User: The target is a DUF779 domain-containing protein from Zoogloea: MTARIVATEAACRFIDELAAEFGPLMFLLSGGCCDGSVPNCYKVGEVQPGPTMVLLGDVAGAPFYLGHQEFSYYGSSQLTLDVEPGKGGDFSLDCGKGKAFVTRSRLFNENELSTLPPIPGH

The starting design is an 87-residue minibinder: GKARRRLLKKVAKALRQAFLDMMRKVQQGDEKQGYKELFEKMRQISEDSGVDASEYLRVVDENEGNDPAQMRAFLAYHRMVKREIAQ

Predicted starting complex, target first:
Amino acid sequence: MTARIVATEAACRFIDELAAEFGPLMFLLSGGCCDGSVPNCYKVGEVQPGPTMVLLGDVAGAPFYLGHQEFSYYGSSQLTLDVEPGKGGDFSLDCGKGKAFVTRSRLFNENELSTLPPIPGH
Amino acid sequence: GKARRRLLKKVAKALRQAFLDMMRKVQQGDEKQGYKELFEKMRQISEDSGVDASEYLRVVDENEGNDPAQMRAFLAYHRMVKREIAQ
């Protein structure tokens, strides 16, 4: 089954580090009221997914949500969660640690598109 | 000193919690109420802590109906607090 979201080894290690410090984590990539051009990392329960948000999958045990507008843009692309040097989002748990989550995308090929898991209501 | 740094860290944490509370309201469909409560908490946090937000709150007050401008002022206050922690 083709995954809509995957994570690099570096991202998985960083998720494990943050989870050890903060407990269960979640991700949100949204263009809402904040800088939504980068993924944000929260503790599970700090942010409630809205009715229009899409659960794209899990990365290293953390659910990854995509905003409605972002899903219309990225729905035919595989997203890869990676880590680069950077500050992170202002209120994201990666903020101020010297490295930050980033998201990369690539279009699915035809075979991959035919095997994507369905997204309820989309 | 150490006491001021602790105060500033508490302010930063309170501002983050206020932001998360606002996000919950927005995600529940109460966008206007969420923003209103955010800026009320911003004022309360400044008053309670003595960490001055006057410059930023003036922008909030002057830009009613302009959510992006008000949000930029909130973020600027949070960033100022974080910068002072680093000093």

Where do they meet?

Reply: The site is mostly target loops, with some strand residues. On the binder's first helix, Arg16, Leu20, Met23, Arg24 and Gln27 lie along the target stretch from Tyr42 to Met53. Binder Arg16 and Phe19, with Phe74, Leu75 and His78 of the fourth helix, surround target Phe91, while binder Arg79 pairs with target Asp90. All structures and binding outcomes here are computed predictions, not measurements.

User: For the first step, say what Arg16→Met + Tyr35→Phe does to the interaction with the target.

Reply: It is predicted to loosen it greatly. Binder Arg16 forms a salt bridge with target Glu46 and a hydrogen bond to the Phe91 backbone, while Tyr35, on the binder's second helix, grazes target Cys33. The variant cannot be placed reliably on the target. Methionine's lack of charge and side-chain donors is a plausible cause, but the two changes are not separated.

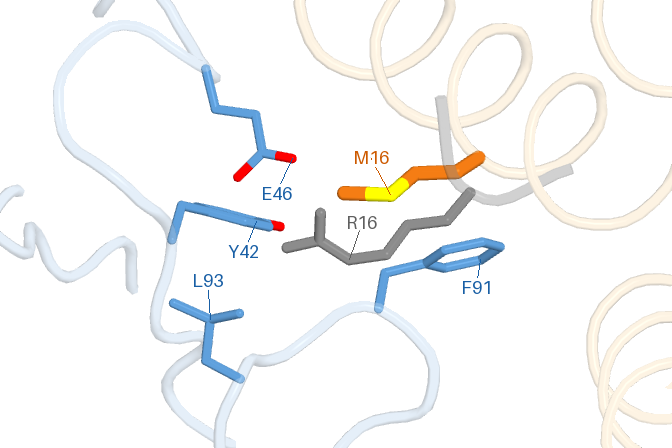
Arg16→Met, with the old side chain gray, the new one orange, and target Tyr42, Glu46, Phe91 and Leu93 blue. Each close-up shows one of several predicted models, with close polar atoms joined by dashes; the text follows the consensus of the predictions, so the two can differ.

User: Would the Leu20→Val variant hurt the binder's grip?

Reply: Yes, predicted binding weakens sharply. Leucine rests against target Tyr42 and Glu46, whereas the shorter valine reaches only Glu46. Binder Met23 picks up Tyr42, and binder Gln27 loses target Met53. The position seems to need leucine's reach, and valine is also less suited to a helix.

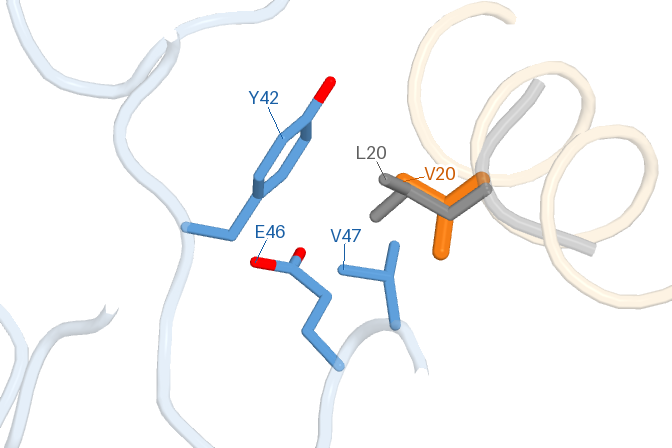
Leu20→Val beside target Tyr42, Glu46 and Val47.

User: Does Leu75→Phe bring about stronger binding than the starting design has?

Reply: No, modelled binding weakens. Leucine touches target Phe91, and phenylalanine touches Asp90 as well. The added contact brings no benefit, perhaps because a bulky nonpolar ring is a poor neighbor for a carboxylate.

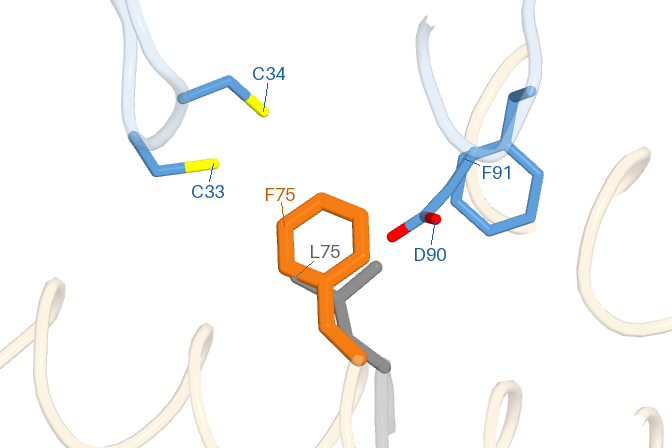
Leu75→Phe with target Cys33, Cys34, Asp90 and Phe91.

User: Tell me plainly whether Gln27→Ala helps or harms binding.

Reply: It helps greatly in the prediction, and this variant becomes the working design. Glutamine, near the end of the first helix, hydrogen-bonds to the backbone of target Gln48 and leans on Met53. Alanine gives up that bond but keeps Met53, and its backbone now hydrogen-bonds to target Thr52, as does that of binder Val26. The smaller side chain probably lets the helix end settle against the target loop.

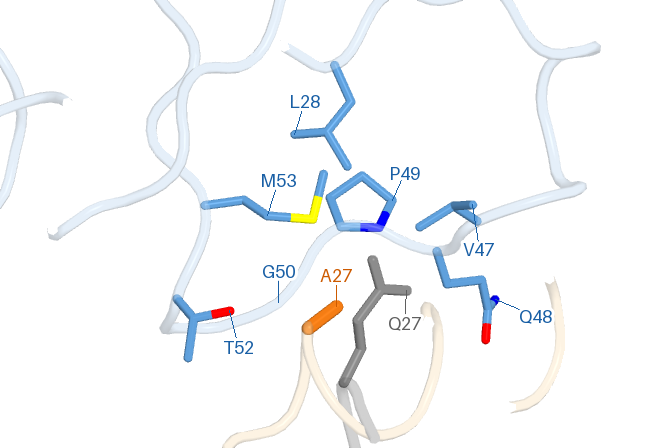
Gln27→Ala among target Gln48, Thr52 and Met53.

User: What does Val26→Met + Asp67→Ala do to the interaction?

Reply: Nothing notable; the predicted interaction holds, and neither change is kept. Binder position 26 still bonds to target Thr52 through its backbone, which methionine can do as well as valine. On the fourth helix, binder position 67 loses only a glancing contact with target Cys33.

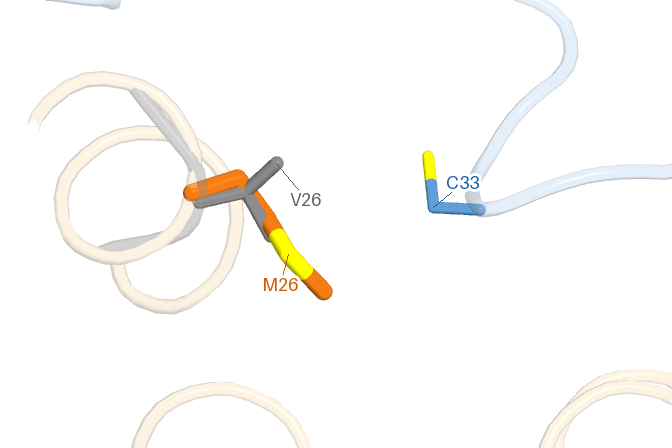
Val26→Met near target Cys33.

User: Would Ala27→Arg + Phe74→Glu hurt the grip?

Reply: Yes, it is expected to weaken binding severely. Binder Ala27 sits against target Thr52 and Met53, and binder Phe74 against target Phe91, but the variant has no dependable bound structure. Arginine may crowd the loop, and glutamate may put a charge against the target's ring. Either or both could be responsible.

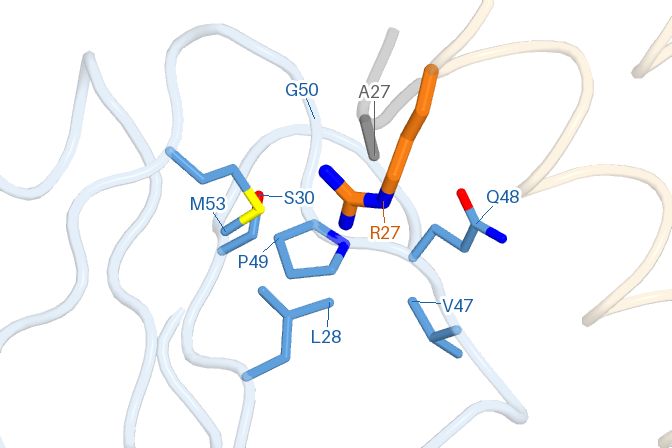
Ala27→Arg with target Leu28, Val47, Gln48 and Met53.

User: Does Asp67→Phe give stronger binding than the working design?

Reply: No, computed binding about matches it. Aspartate only brushes target Cys33, and phenylalanine finds no lasting partner, so this position appears too peripheral for a large hydrophobic group to help.

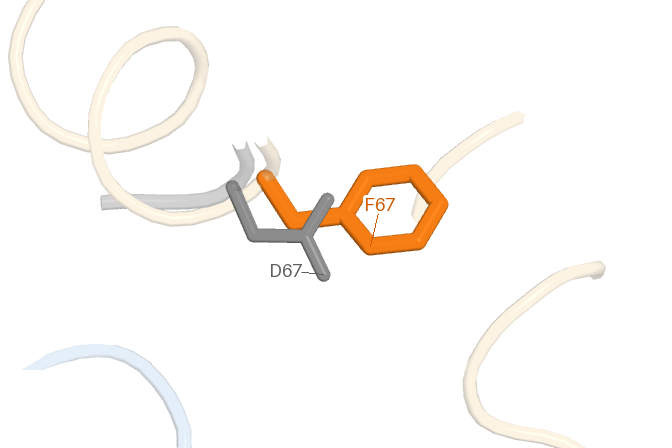
Asp67→Phe, with no target residue close enough to draw.

User: Plainly, does Leu20→Met + Leu75→Phe help or harm?

Reply: It harms predicted binding badly. Methionine retains leucine's contacts with target Tyr42 and Glu46. In the working design, binder Leu75 touches target Cys34, Asp90 and Phe91, and phenylalanine drops Cys34. Leu75→Phe is unfavorable alone in the starting design, so it may contribute here, but methionine's share is unknown.

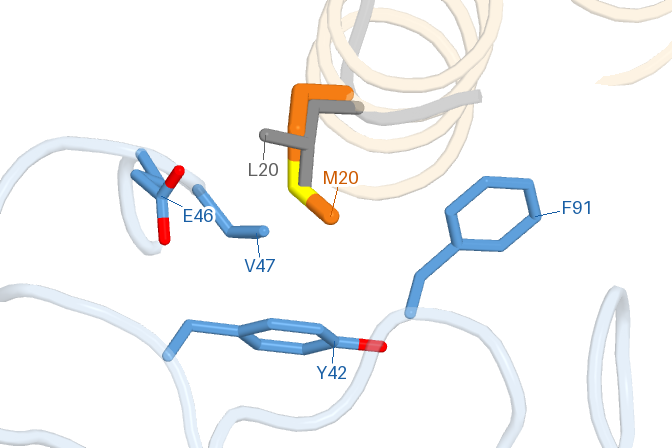
Leu20→Met beside target Tyr42, Glu46, Val47 and Phe91.

User: Say what Phe19→Tyr + Arg72→Lys does to the interaction.

Reply: The modelled interaction holds, and the working design stays as it is. Tyrosine still offers an aromatic ring to target Phe91. Lysine preserves the charge on the fourth helix and gives up only arginine's faint touch on target Cys33.

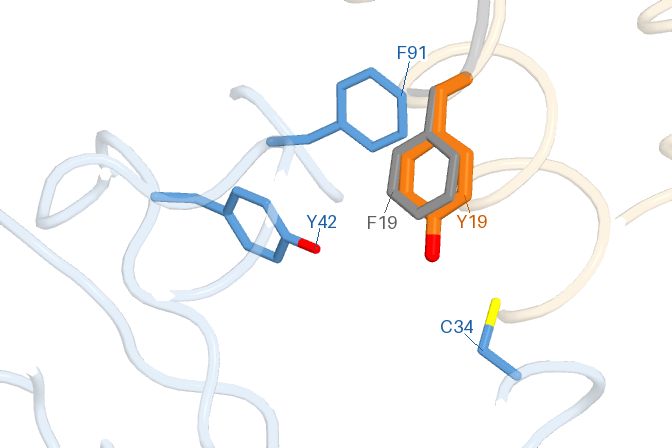
Phe19→Tyr with target Cys34, Tyr42 and Phe91.

User: Would Ala27→Tyr hurt the binder's hold on the target?

Reply: Yes, it is predicted to weaken binding. Tyrosine lies against target Leu28, Thr52 and Met53, and binder Met22 gains target Cys34. However, position 27 keeps only part of its hydrogen bonding to Thr52, binder Val26 loses its own, and binder Met23 leaves target Val47. The ring seems to prop the helix away from its close fit.

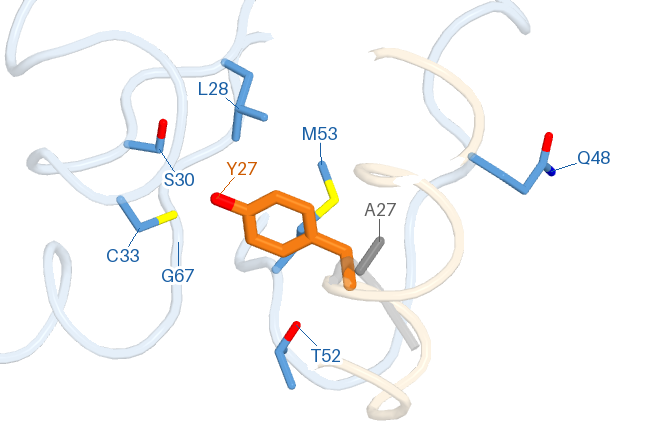
Ala27→Tyr among target Leu28, Thr52 and Met53.

User: Does Ala27→Gly bring about stronger binding?

Reply: No, binding weakens in the model. Glycine keeps a hydrogen bond to target Thr52 but loses the backbone-to-backbone one, along with the contact to target Met53. Alanine's methyl group probably supplies both packing and helix stability, so being small is not enough.

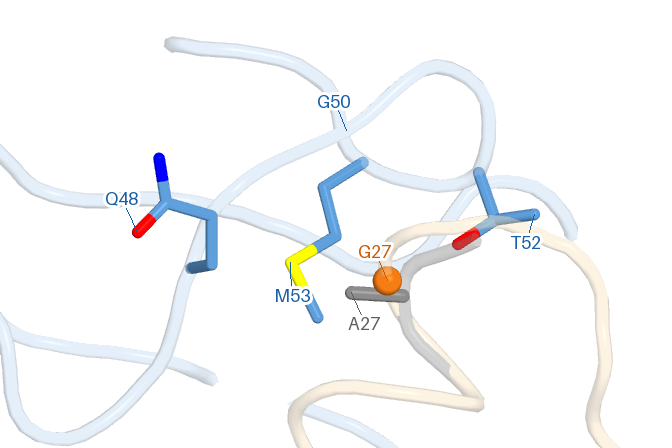
Ala27→Gly near target Gln48, Gly50, Thr52 and Met53.

User: Tell me whether His78→Asn helps or harms.

Reply: Neither, really, as predicted, so it is not carried forward. Asparagine touches target Phe91 just as histidine does. Binder Lys82 gains a hydrogen bond to the backbone of target Asp90, while binder Arg24 loses one to target Gly45. A ring appears optional at this position.

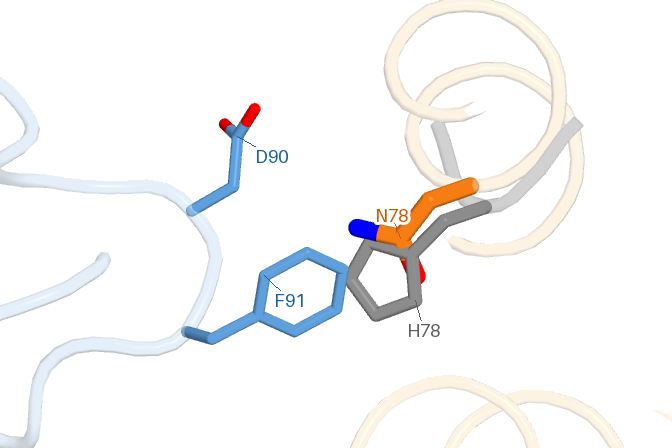
His78→Asn beside target Asp90 and Phe91.

User: What does Val26→Ala do to the interaction?

Reply: It loosens the predicted interaction. Binder position 26 loses its backbone bond to target Thr52, and neighboring Ala27 lets go of target Thr52 and Met53. Since methionine is tolerated in an earlier paired step, some bulk here may hold the helix end where its backbone can reach the loop.

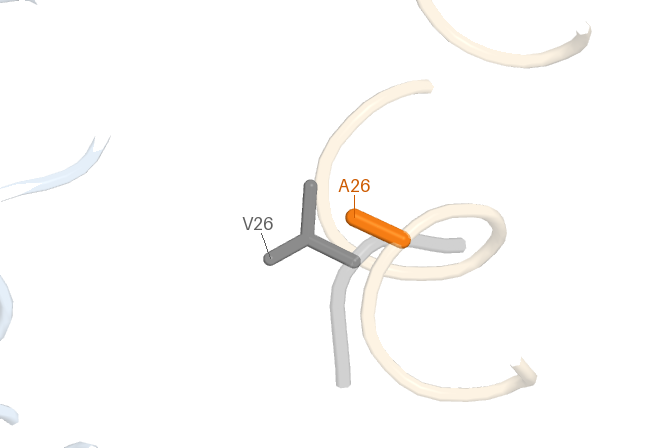
Val26→Ala, with no target residue near enough to show.

User: Would Arg24→His hurt the grip?

Reply: No, binding is expected to hold steady, and the working design is unchanged. Arginine's hydrogen bonds to the backbone of target Gly45 and Glu46 give way to histidine resting on target Gln48. Binder Gln28 gains a bond to the backbone of target Pro49, which may compensate.

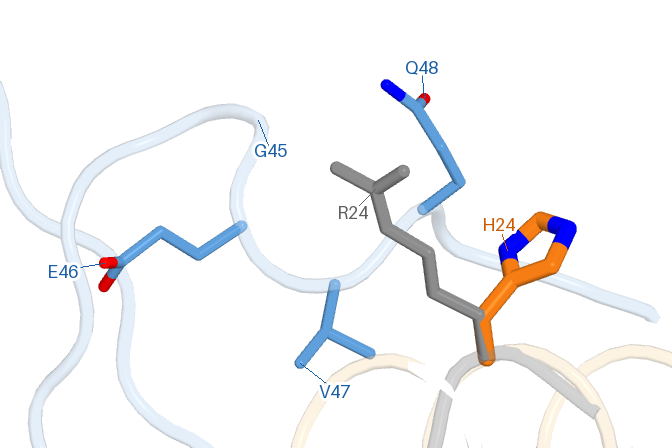
Arg24→His along target Gly45, Glu46, Val47 and Gln48.

User: Does Pro68→Ile bind more strongly than the working design?

Reply: No, the two are about level in the prediction. Proline, early in the fourth helix, sits against target Cys33, which isoleucine only skims. Binder Met71 meanwhile gains target Cys34, so the packing seems to shift without improving.

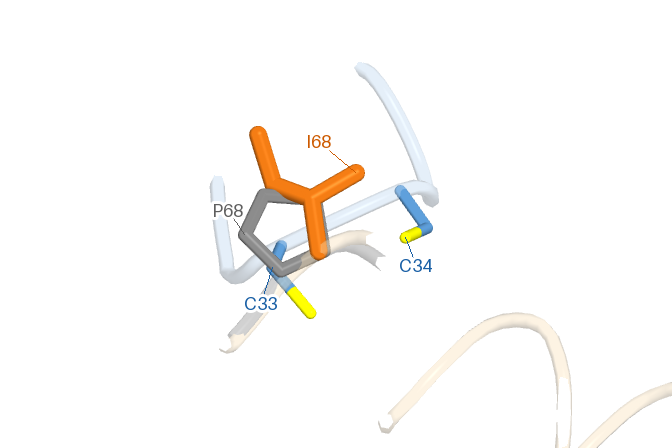
Pro68→Ile near target Cys33 and Cys34.

User: Tell me plainly whether Arg24→Asn + Leu75→Thr helps or harms.

Reply: It helps predicted binding, and both changes join the working design. Asparagine hydrogen-bonds to the target backbone at Glu46 and Gln48, instead of Gly45 and Glu46, and touches target Val47, which binder Met23 releases. Threonine keeps only target Asp90 of leucine's partners, and binder Phe19 gains target Tyr42. A short amide may suit the loop's backbone, and a small polar group may suit the aspartate, but neither change can be credited alone.

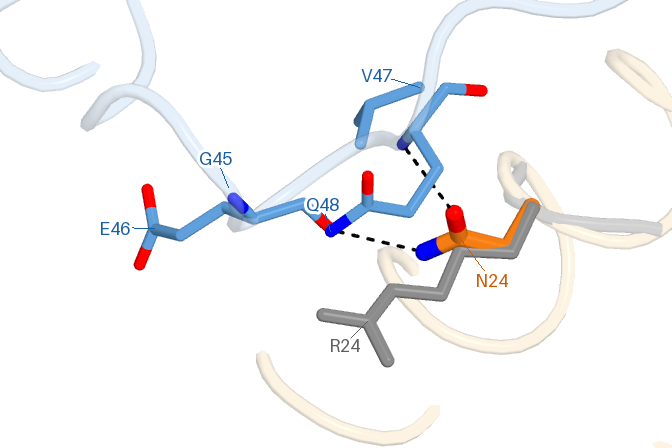
Arg24→Asn along target Gly45, Glu46, Val47 and Gln48.

User: Say what Arg16→Trp does to the interaction.

Reply: It loosens it in the model. Tryptophan spreads over target Phe91, Ser92 and Leu93, and binder Thr75 also reaches Phe91. Gone are the salt bridge to target Glu46 and the hydrogen bond to the Phe91 backbone. Extra packing apparently cannot replace arginine's polar link between these two loops.

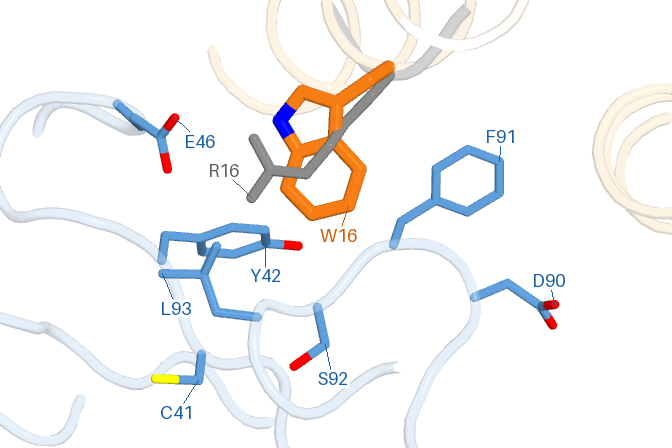
Arg16→Trp among target Glu46, Phe91, Ser92 and Leu93.

User: Would Gly29→Gln hurt the grip?

Reply: No, computed binding stays about the same, and the change is not kept. Glycine, in the loop after the first helix, hardly meets target Thr52, while glutamine lies against target Pro51 and Thr52. The contacts do not explain why this brings no gain.

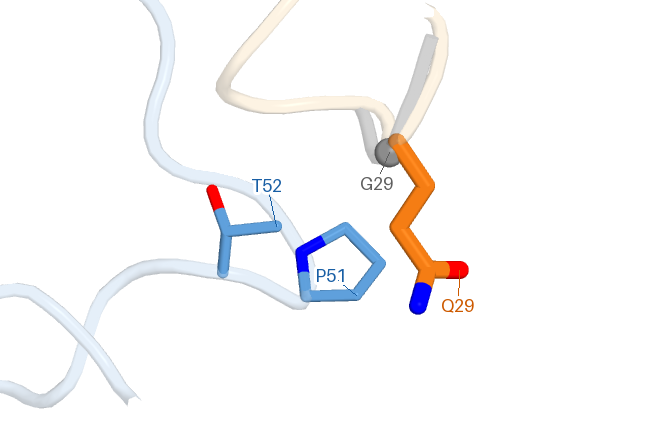
Gly29→Gln beside target Pro51 and Thr52.

User: Which design ranks best overall?

Reply: The one carrying Arg24→Asn + Gln27→Ala + Leu75→Thr. Its predicted binding is far better than the starting design's, and its interface is modelled with confidence. Its sequence is: GKARRRLLKKVAKALRQAFLDMMNKVAQGDEKQGYKELFEKMRQISEDSGVDASEYLRVVDENEGNDPAQMRAFTAYHRMVKREIAQ

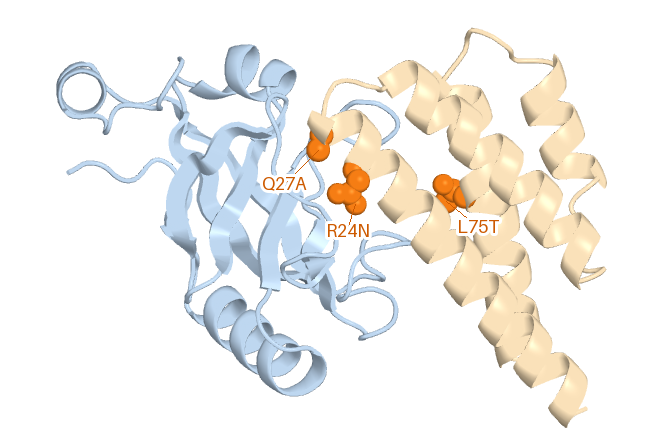
The final complex, with the target pale blue, the binder pale orange, and side chains that differ from the start as orange spheres.

User: What does this target want from a binder?

Reply: The predictions favor a first helix that fits closely against the target's loop backbone. That means alanine at binder position 27, by target Thr52 and Met53, supported by a residue larger than alanine at 26. They favor leucine at binder position 20 against target Tyr42, and arginine at 16 to link target Glu46 with Phe91. Binder position 24 accepts several polar side chains, and the best design pairs asparagine there with threonine at 75.

Target Phe91 is enclosed by binder Phe19, Phe74 and His78, with tyrosine at 19 or asparagine at 78 apparently tolerated. Binder Arg79 pairs with target Asp90, and binder Tyr35 and Met71 meet target Cys33, though no step isolates their value.

The predictions argue against tyrosine or glycine at binder position 27, alanine at 26, valine at 20, phenylalanine at 75, and giving up Arg16. Placing charges at 27 and 74 together also fares badly, while the changes tried at 29, 67, 68 and 72 make little difference. Added contact is not favored when it costs the salt bridge to target Glu46 or the backbone bonds to target Thr52.